# A nanobody against a Haemophilus DUF551 protein

The starting design is a nanobody that sits against a DUF551 domain-containing protein from Haemophilus, using all three CDR loops and part of its framework.

Target sequence: MTAPSLAYQDAMNGIAILYDALSNAENELDKLKNAWIKCSNKAPKVGQKIIFLNDESGDVDVGIVKRIEIEPNHHDVFALTFKYAVVTNKGGEYIGIATHWQPLPAPPNDE

Starting nanobody: QLQLQESGPGLVKPSETLSLTCTVSGGSVDDGDYVWGWIRQPPGKGLEWIGHIYGLVNTKYNPSLENRVTISVDTSKNQFSLKLSSVTAADTAVYYCARISIDKSEEPHRGQGTLVTVSS

A model of the two together, with the target as the first chain:
């Protein structure tokens, strides 16, 4: 097997640079796709206003957490299993159940 | 510094109500970041979950005990309590109160436990 030409080596170096750039872009895209927080990983707080995937409507909604359905872990009774959040509007009316949520963004600074 | 202290009678007669109180210091029982629970360990057995309360009003109980258990909060005394009615010898156990972070950011805190014996 003969050593590659300089042109070939330059092309292979260019491919490696593009691959690294593509890999970095894919990682950043994955972070954007994974902005949702599962309640089972991290529950929102009671009284918190959240963006959530509303399991009843299928829509992305906004509401206030009324309660979180919690069970002890069968393997460790001091650990909790968080299942879902029950979400209401401002008046306390039930609007849905969330298994995934996000915090609200900060308001814009345009004032 | 957070401390949880169980208190109540160490001896309860069969058919009566077991009543325990957990006094919270170094924290607040109405803190929405936490779930407040009762757990017990009968002699020679594993830990058994009794129930939890969060948001002052949201209770969940072990289904095997749920018709005999009440957990409540007294915010003025910074305490939460366990009542277990109609006790038998099977309810003899070390009882623990606990604080558990709702977002799992901290390890659970628990009291040292108090032995309650059900005997004539």
């Amino acid at each position: 097997m003969t050593a590659p030409s300089l042109a070939y080596q330059d092309a292979m170096n260019g491919i490696a640079i593009l691959y690294d750039a593509l890999s970095n872009a894919e990682n950043e895209l994955d972070k954007l796709k994974n902005a949702w927080i599962k309640c089972s990983n991290k529950a929102p707080k009671v009284g918190q206003k959240i963006i959530f995937l509303n399991d009843e409507s299928g829509d992305v909604d906004v509401g206030i957490v009324k309660r979180i359905e919690i069970e002890p872990n069968h393997h460790d009774v001091f650990a909790l299993t968080f299942k879902y959040a029950v979400v209401t509007n401002k008046g306390g009316e039930y609007i849905g159940i969330a298994t995934h949520w996000q915090p609200l963004p900060a308001p814009p600074n345009d004032e | 510094q957070l401390q949880l202290q169980e208190s109540g009678p160490g001896l309860v007669k069969p058919s009566e109500t077991l009543s325990l109180t957990c006094t919270v210091s170094g924290g607040s029982v109405d803190d929405g970041d936490y779930v407040w629970g009762w757990i017990r360990q009968p002699p020679g057995k594993g830990l058994e979950w009794i129930g939890h309360i969060y948001g002052l009003v949201n209770t969940k109980y072990n289904p095997s005990l749920e018709n005999r258990v009440t957990i409540s909060v007294d915010t003025s005394k910074n305490q939460f309590s366990l009542k277990l009615s109609s006790v038998t010898a099977a309810d003899t156990a070390v009882y623990y109160c606990a604080r558990i972070s709702i977002d799992k950011s901290e390890e659970p805190h628990r009291g040292q436990g108090t032995l309650v014996t059900v005997s004539s």

Every complex here is modeled, and every binding outcome is predicted from those models rather than measured. Numbering runs sequentially along each chain, not by an antibody scheme, and residues belong to the nanobody unless marked as the target's.

Framework residues I39, L47, W49 and R110 gather around target P72, V77 and F78. In CDR1, D33 forms a salt bridge with target K45. In CDR2, K60 pairs with target E69, and Y54 rests on target V46, I68 and I70. CDR3 lies across target F78, L80 and F82 and reaches the target loop containing S40 and K42.

## CDR2 and CDR3

Does Y54R+I100Y+I102F+D103Y compromise predicted binding relative to the starting design?

Result: Yes, it compromises it. Y54, I100 and I102 originally meet hydrophobic target residues, and D103 touches target K42. The mutant cannot be placed reliably. Added charge and bulk may fit poorly, but no single change can be blamed.

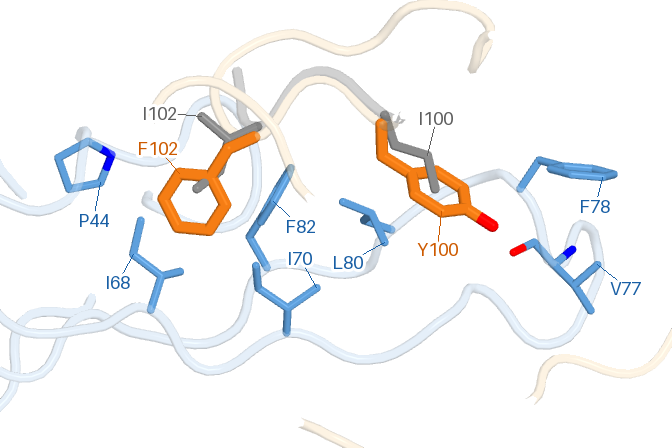
I102F and I100Y, overlaid on the earlier pose near target F78, L80 and F82, with old side chains gray, new ones orange and target residues blue. Dashes in these pictures mark polar contacts in a single prediction; the description keeps to bonds found in a majority of the models.

Would Y54A tighten or loosen the modeled grip on the target?

Result: Loosen it. Alanine removes the ring that covers target V46, I68 and I70, and no dependable pose emerges. This hydrophobic patch probably needs a large partner.

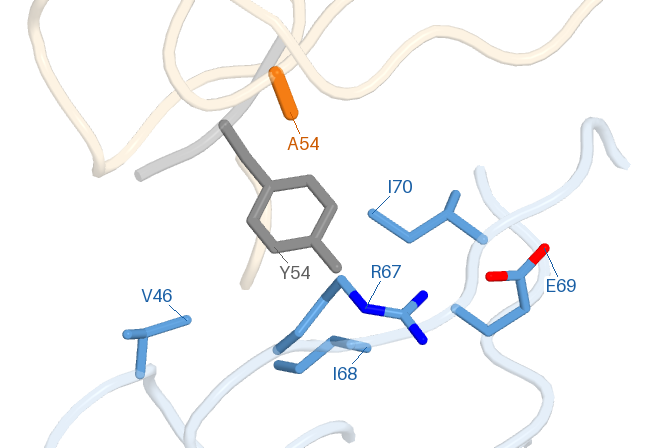
Y54A beside target V46, I68 and I70.

Is S105G predicted to be affinity-enhancing, affinity-reducing or neutral?

Result: Affinity-enhancing, by a large predicted margin, and this mutant becomes the current lead. Neither serine nor glycine holds a steady target contact. Nearby, however, I102 gains a backbone-to-backbone hydrogen bond with target A43, while K104 gains one with target N41 and settles against it. Glycine's flexibility may let CDR3 align with the target loop.

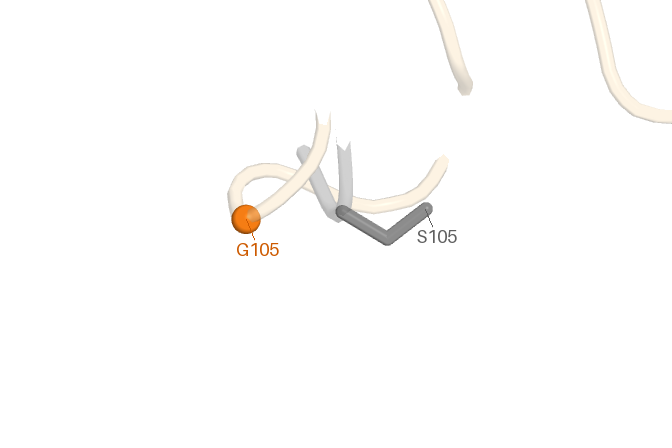
S105G, with the old binder overlaid on the new pose and no target residue near enough to draw.

Does K60F+I100V+S101F+I102F compromise predicted binding relative to the current lead?

Result: Yes, severely. In the lead, K60 pairs with target E69 and hydrogen-bonds to the backbone of target I70, and a phenylalanine side chain can do neither. That may contribute, but the mutant has no trustworthy pose and the four changes cannot be separated.

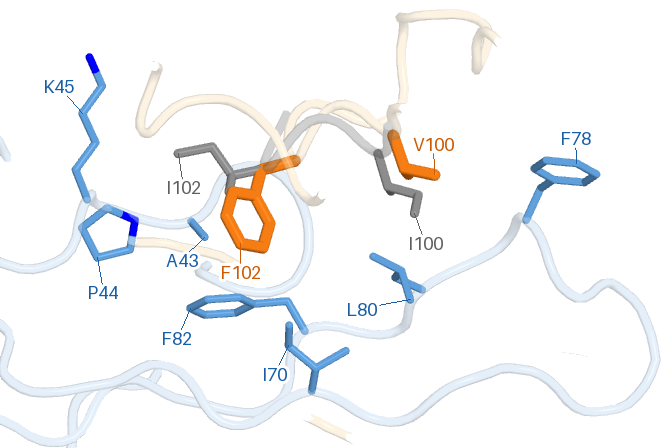
I102F and I100V near target A43, L80 and F82.

## CDR3 along the target loop

Would S101R tighten or loosen the expected grip?

Result: Loosen it greatly, the model predicts. Serine only grazes target F82, yet with arginine the complex has no clear arrangement. So faint a contact does not explain the loss; the loop's shape may depend on serine.

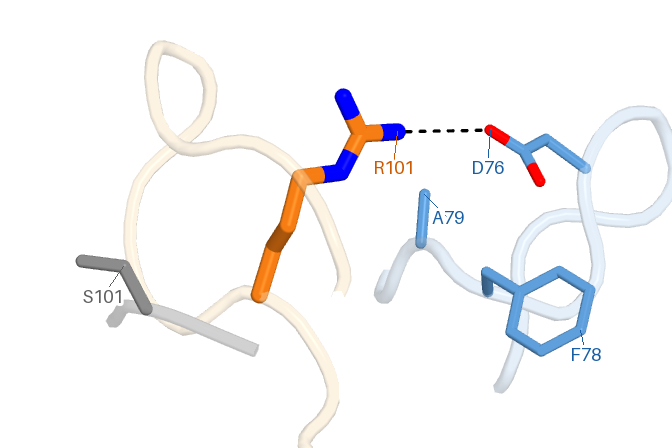
S101R with target D76, F78 and A79.

How would you classify I102Y: predicted to enhance affinity, reduce it or leave it alone?

Result: Predicted to reduce it sharply. Tyrosine keeps the backbone bond to target A43 and the packing against target A43 and F82, but Y54 loses touch with target I68. A bulky ring here may disturb the neighboring patch.

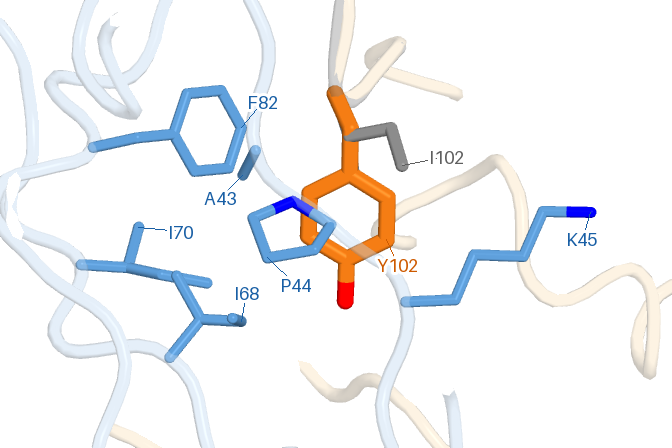
I102Y among target A43, I68 and F82.

Does K104P compromise modeled binding relative to the current lead?

Result: Yes, badly. Proline still touches target N41, but the backbone bond to it disappears, plausibly because proline has no amide hydrogen and restricts the backbone. I102 also loses its bond and packing with target A43, and V35 leaves target F82.

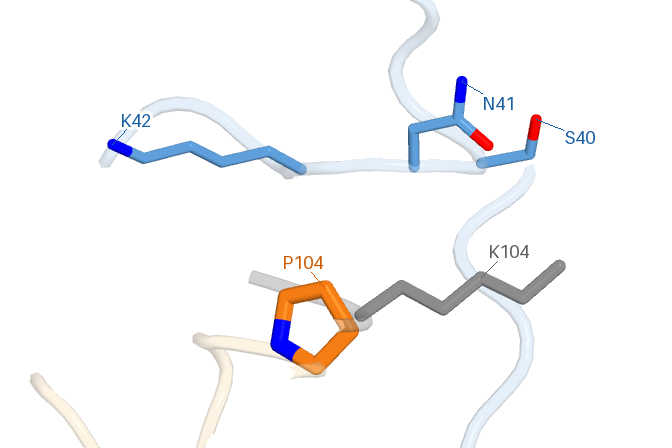
K104P beside target S40, N41 and K42.

Would D103G tighten or loosen the predicted hold on the target?

Result: Loosen it considerably. Aspartate lies against target K42, whereas the glycine mutant finds no convincing placement. It may miss that packing and the favorable charge near lysine, or leave the loop too mobile.

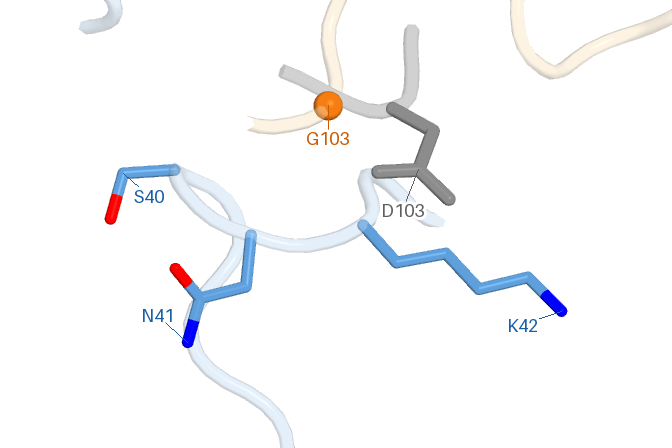
D103G beside target S40, N41 and K42.

Is I102E expected to be affinity-enhancing, affinity-reducing or neutral?

Result: Strongly affinity-reducing in the prediction. Isoleucine nestles against target A43 and F82, and with glutamate the pose becomes uncertain. Burying a charge against these nonpolar residues is probably costly.

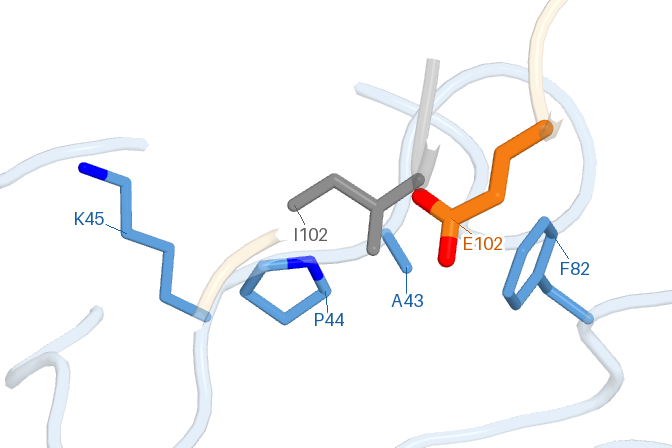
I102E, overlaid on the earlier pose near target A43, K45 and F82.

## CDR1 and the other loops

Does G32H+Y54L+S101D+D103W compromise predicted binding?

Result: Yes, heavily. In the lead, Y54 contacts target V46, R67, I68 and I70 and hydrogen-bonds to the backbone of target I68. D103 meets target K42, while G32 and S101 hardly reach the target. Without a reliable mutant pose, the cause stays unresolved, though losing the tyrosine is one candidate.

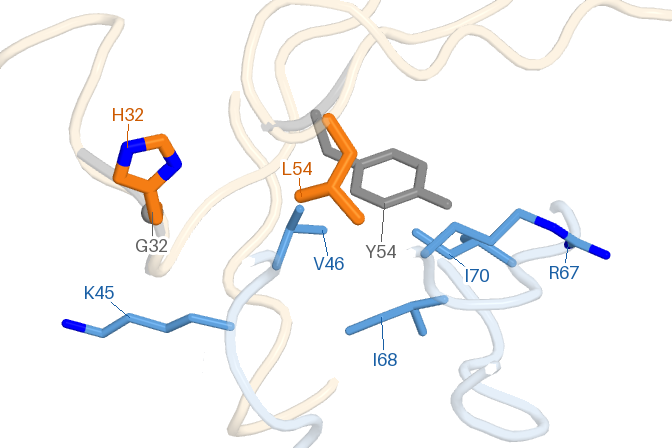
Y54L and G32H, overlaid on the earlier pose near target K45, V46, I68 and I70.

Would G32D tighten or loosen the modeled grip?

Result: Loosen it. Glycine only brushes target K45, while aspartate packs against it and forms a salt bridge. Meanwhile, V35 loses contact with target F82. Since D33 already pairs with that lysine in the starting design, a second acid may add too little to offset lost packing.

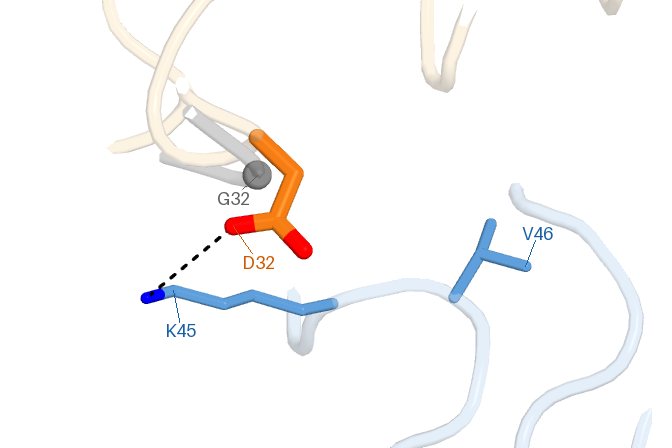
G32D next to target K45 and V46.

Would you class I102L as enhancing, reducing or neutral for predicted affinity?

Result: Enhancing, and it joins S105G in the current lead. Leucine preserves the backbone bond to target A43 and the contacts with target A43 and F82, and also reaches target K45 and I68. V35 loses target F82, but leucine's different branching appears to fill this site better.

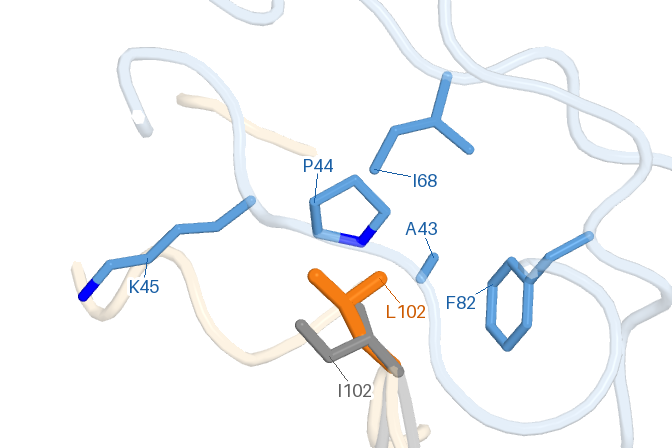
I102L among target A43, K45, I68 and F82.

Does V29I+G32L+I100V+K104A compromise predicted binding relative to the current lead?

Result: No, it is an improvement, and all four changes carry forward. L32 rests against target K45, which glycine only skims. V100 keeps the contact with target L80, and A104 keeps the packing and backbone bond with target N41. Position 29 has no steady contact either way.

Elsewhere, V35 regains target F82 and H52 meets target L80, while W49 loses target V77, A98 loses target F78, and E107 approaches the like-charged target D76. Added packing may outweigh these costs, but no change can be credited alone.

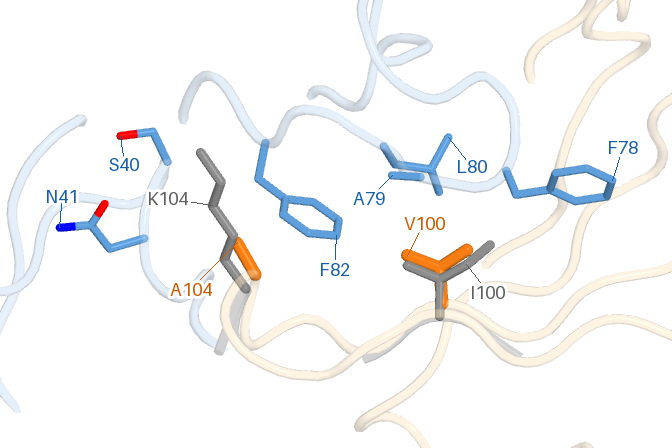
I100V and K104A with target N41, F78, L80 and F82.

## Around target L80 and F82

Would A104F tighten or loosen the predicted grip?

Result: Neither, likely, so the current lead keeps alanine. Phenylalanine retains the interactions with target N41 and adds target S40, A43, L80 and F82. W49 and A98 recover their lost contacts, but V35, H52 and Y54 part from target F82, L80 and I70, respectively. The gains and losses seem to cancel.

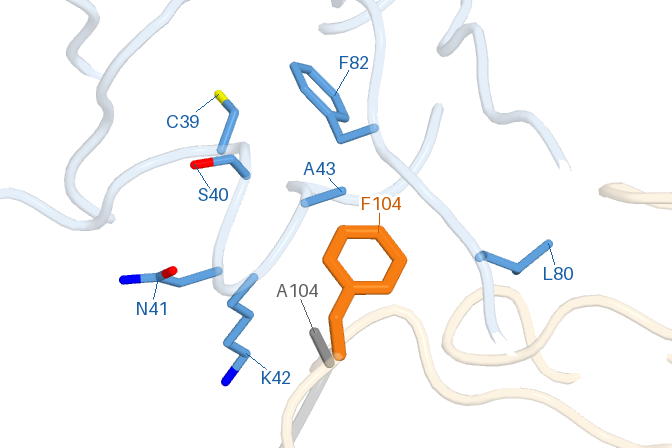
A104F among target S40, N41, A43, L80 and F82.

Is H52K modeled as affinity-enhancing, affinity-reducing or neutral?

Result: Affinity-reducing, with a large predicted loss. Lysine still touches target L80, but V35 loses target F82 and Y54 loses target I70. A98 regains target F78 and E107 moves away from target D76, without rescuing the mutant. A positive charge probably suits this hydrophobic surface poorly.

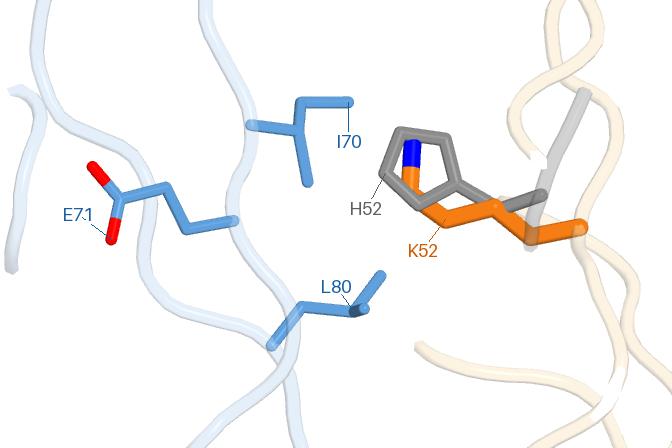
H52K near target I70, E71 and L80.

Does S101T compromise computed binding relative to the current lead?

Result: Yes, greatly. Threonine, like serine, scarcely reaches target F82. V35 and H52 lose target F82 and L80, respectively, although W49 gains target V77, V100 gains target A79, K60 forms a salt bridge with target E71, and E107 leaves target D76. These mixed shifts do not explain so large a drop; the extra methyl group may distort CDR3.

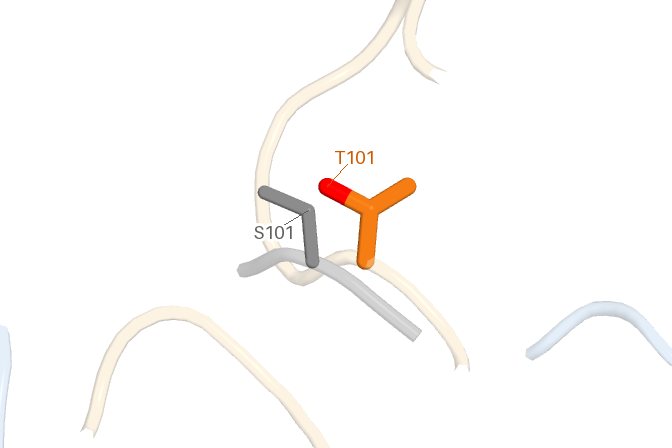
S101T, with no target residue close enough to show.

## The whole interface

The best design is V29I+G32L+I100V+I102L+K104A+S105G. It has a confidently modeled interface and is predicted to bind far better than the start.

Final nanobody: QLQLQESGPGLVKPSETLSLTCTVSGGSIDDLDYVWGWIRQPPGKGLEWIGHIYGLVNTKYNPSLENRVTISVDTSKNQFSLKLSSVTAADTAVYYCARVSLDAGEEPHRGQGTLVTVSS

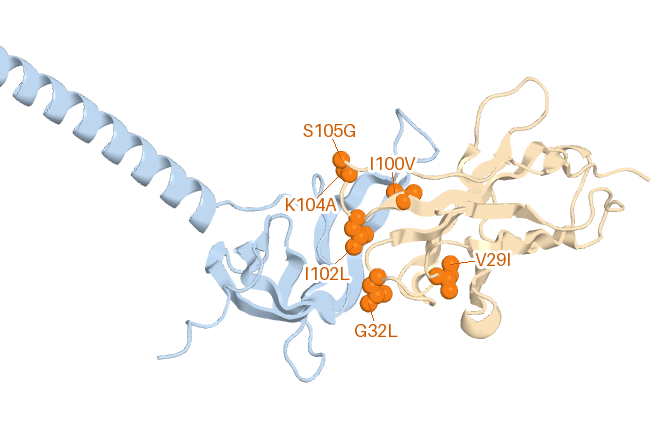
The final complex, with the target pale blue, the binder pale orange and side chains that differ from the start as orange spheres.

The predictions favor broad hydrophobic coverage: Y54 over target V46, I68 and I70, then V35, H52 and V100 on target L80, and framework I39 and L47 on target V77 and F78. Salt bridges from D33 to target K45 and from K60 to target E69 accompany this packing.

In CDR3, they favor serine at 101, leucine at 102, aspartate at 103 and glycine at 105, with the backbones of 102 and 104 bonded to target A43 and N41. Position 104 accepts varied side chains as long as its backbone bond survives. Leucine at 32 has support only in combination.

The predictions argue against trimming Y54 to alanine and against aspartate at 32, lysine at 52, larger residues at 101, tyrosine or glutamate at 102, glycine at 103 and proline at 104. They also suggest weighing every new contact against the packing lost elsewhere.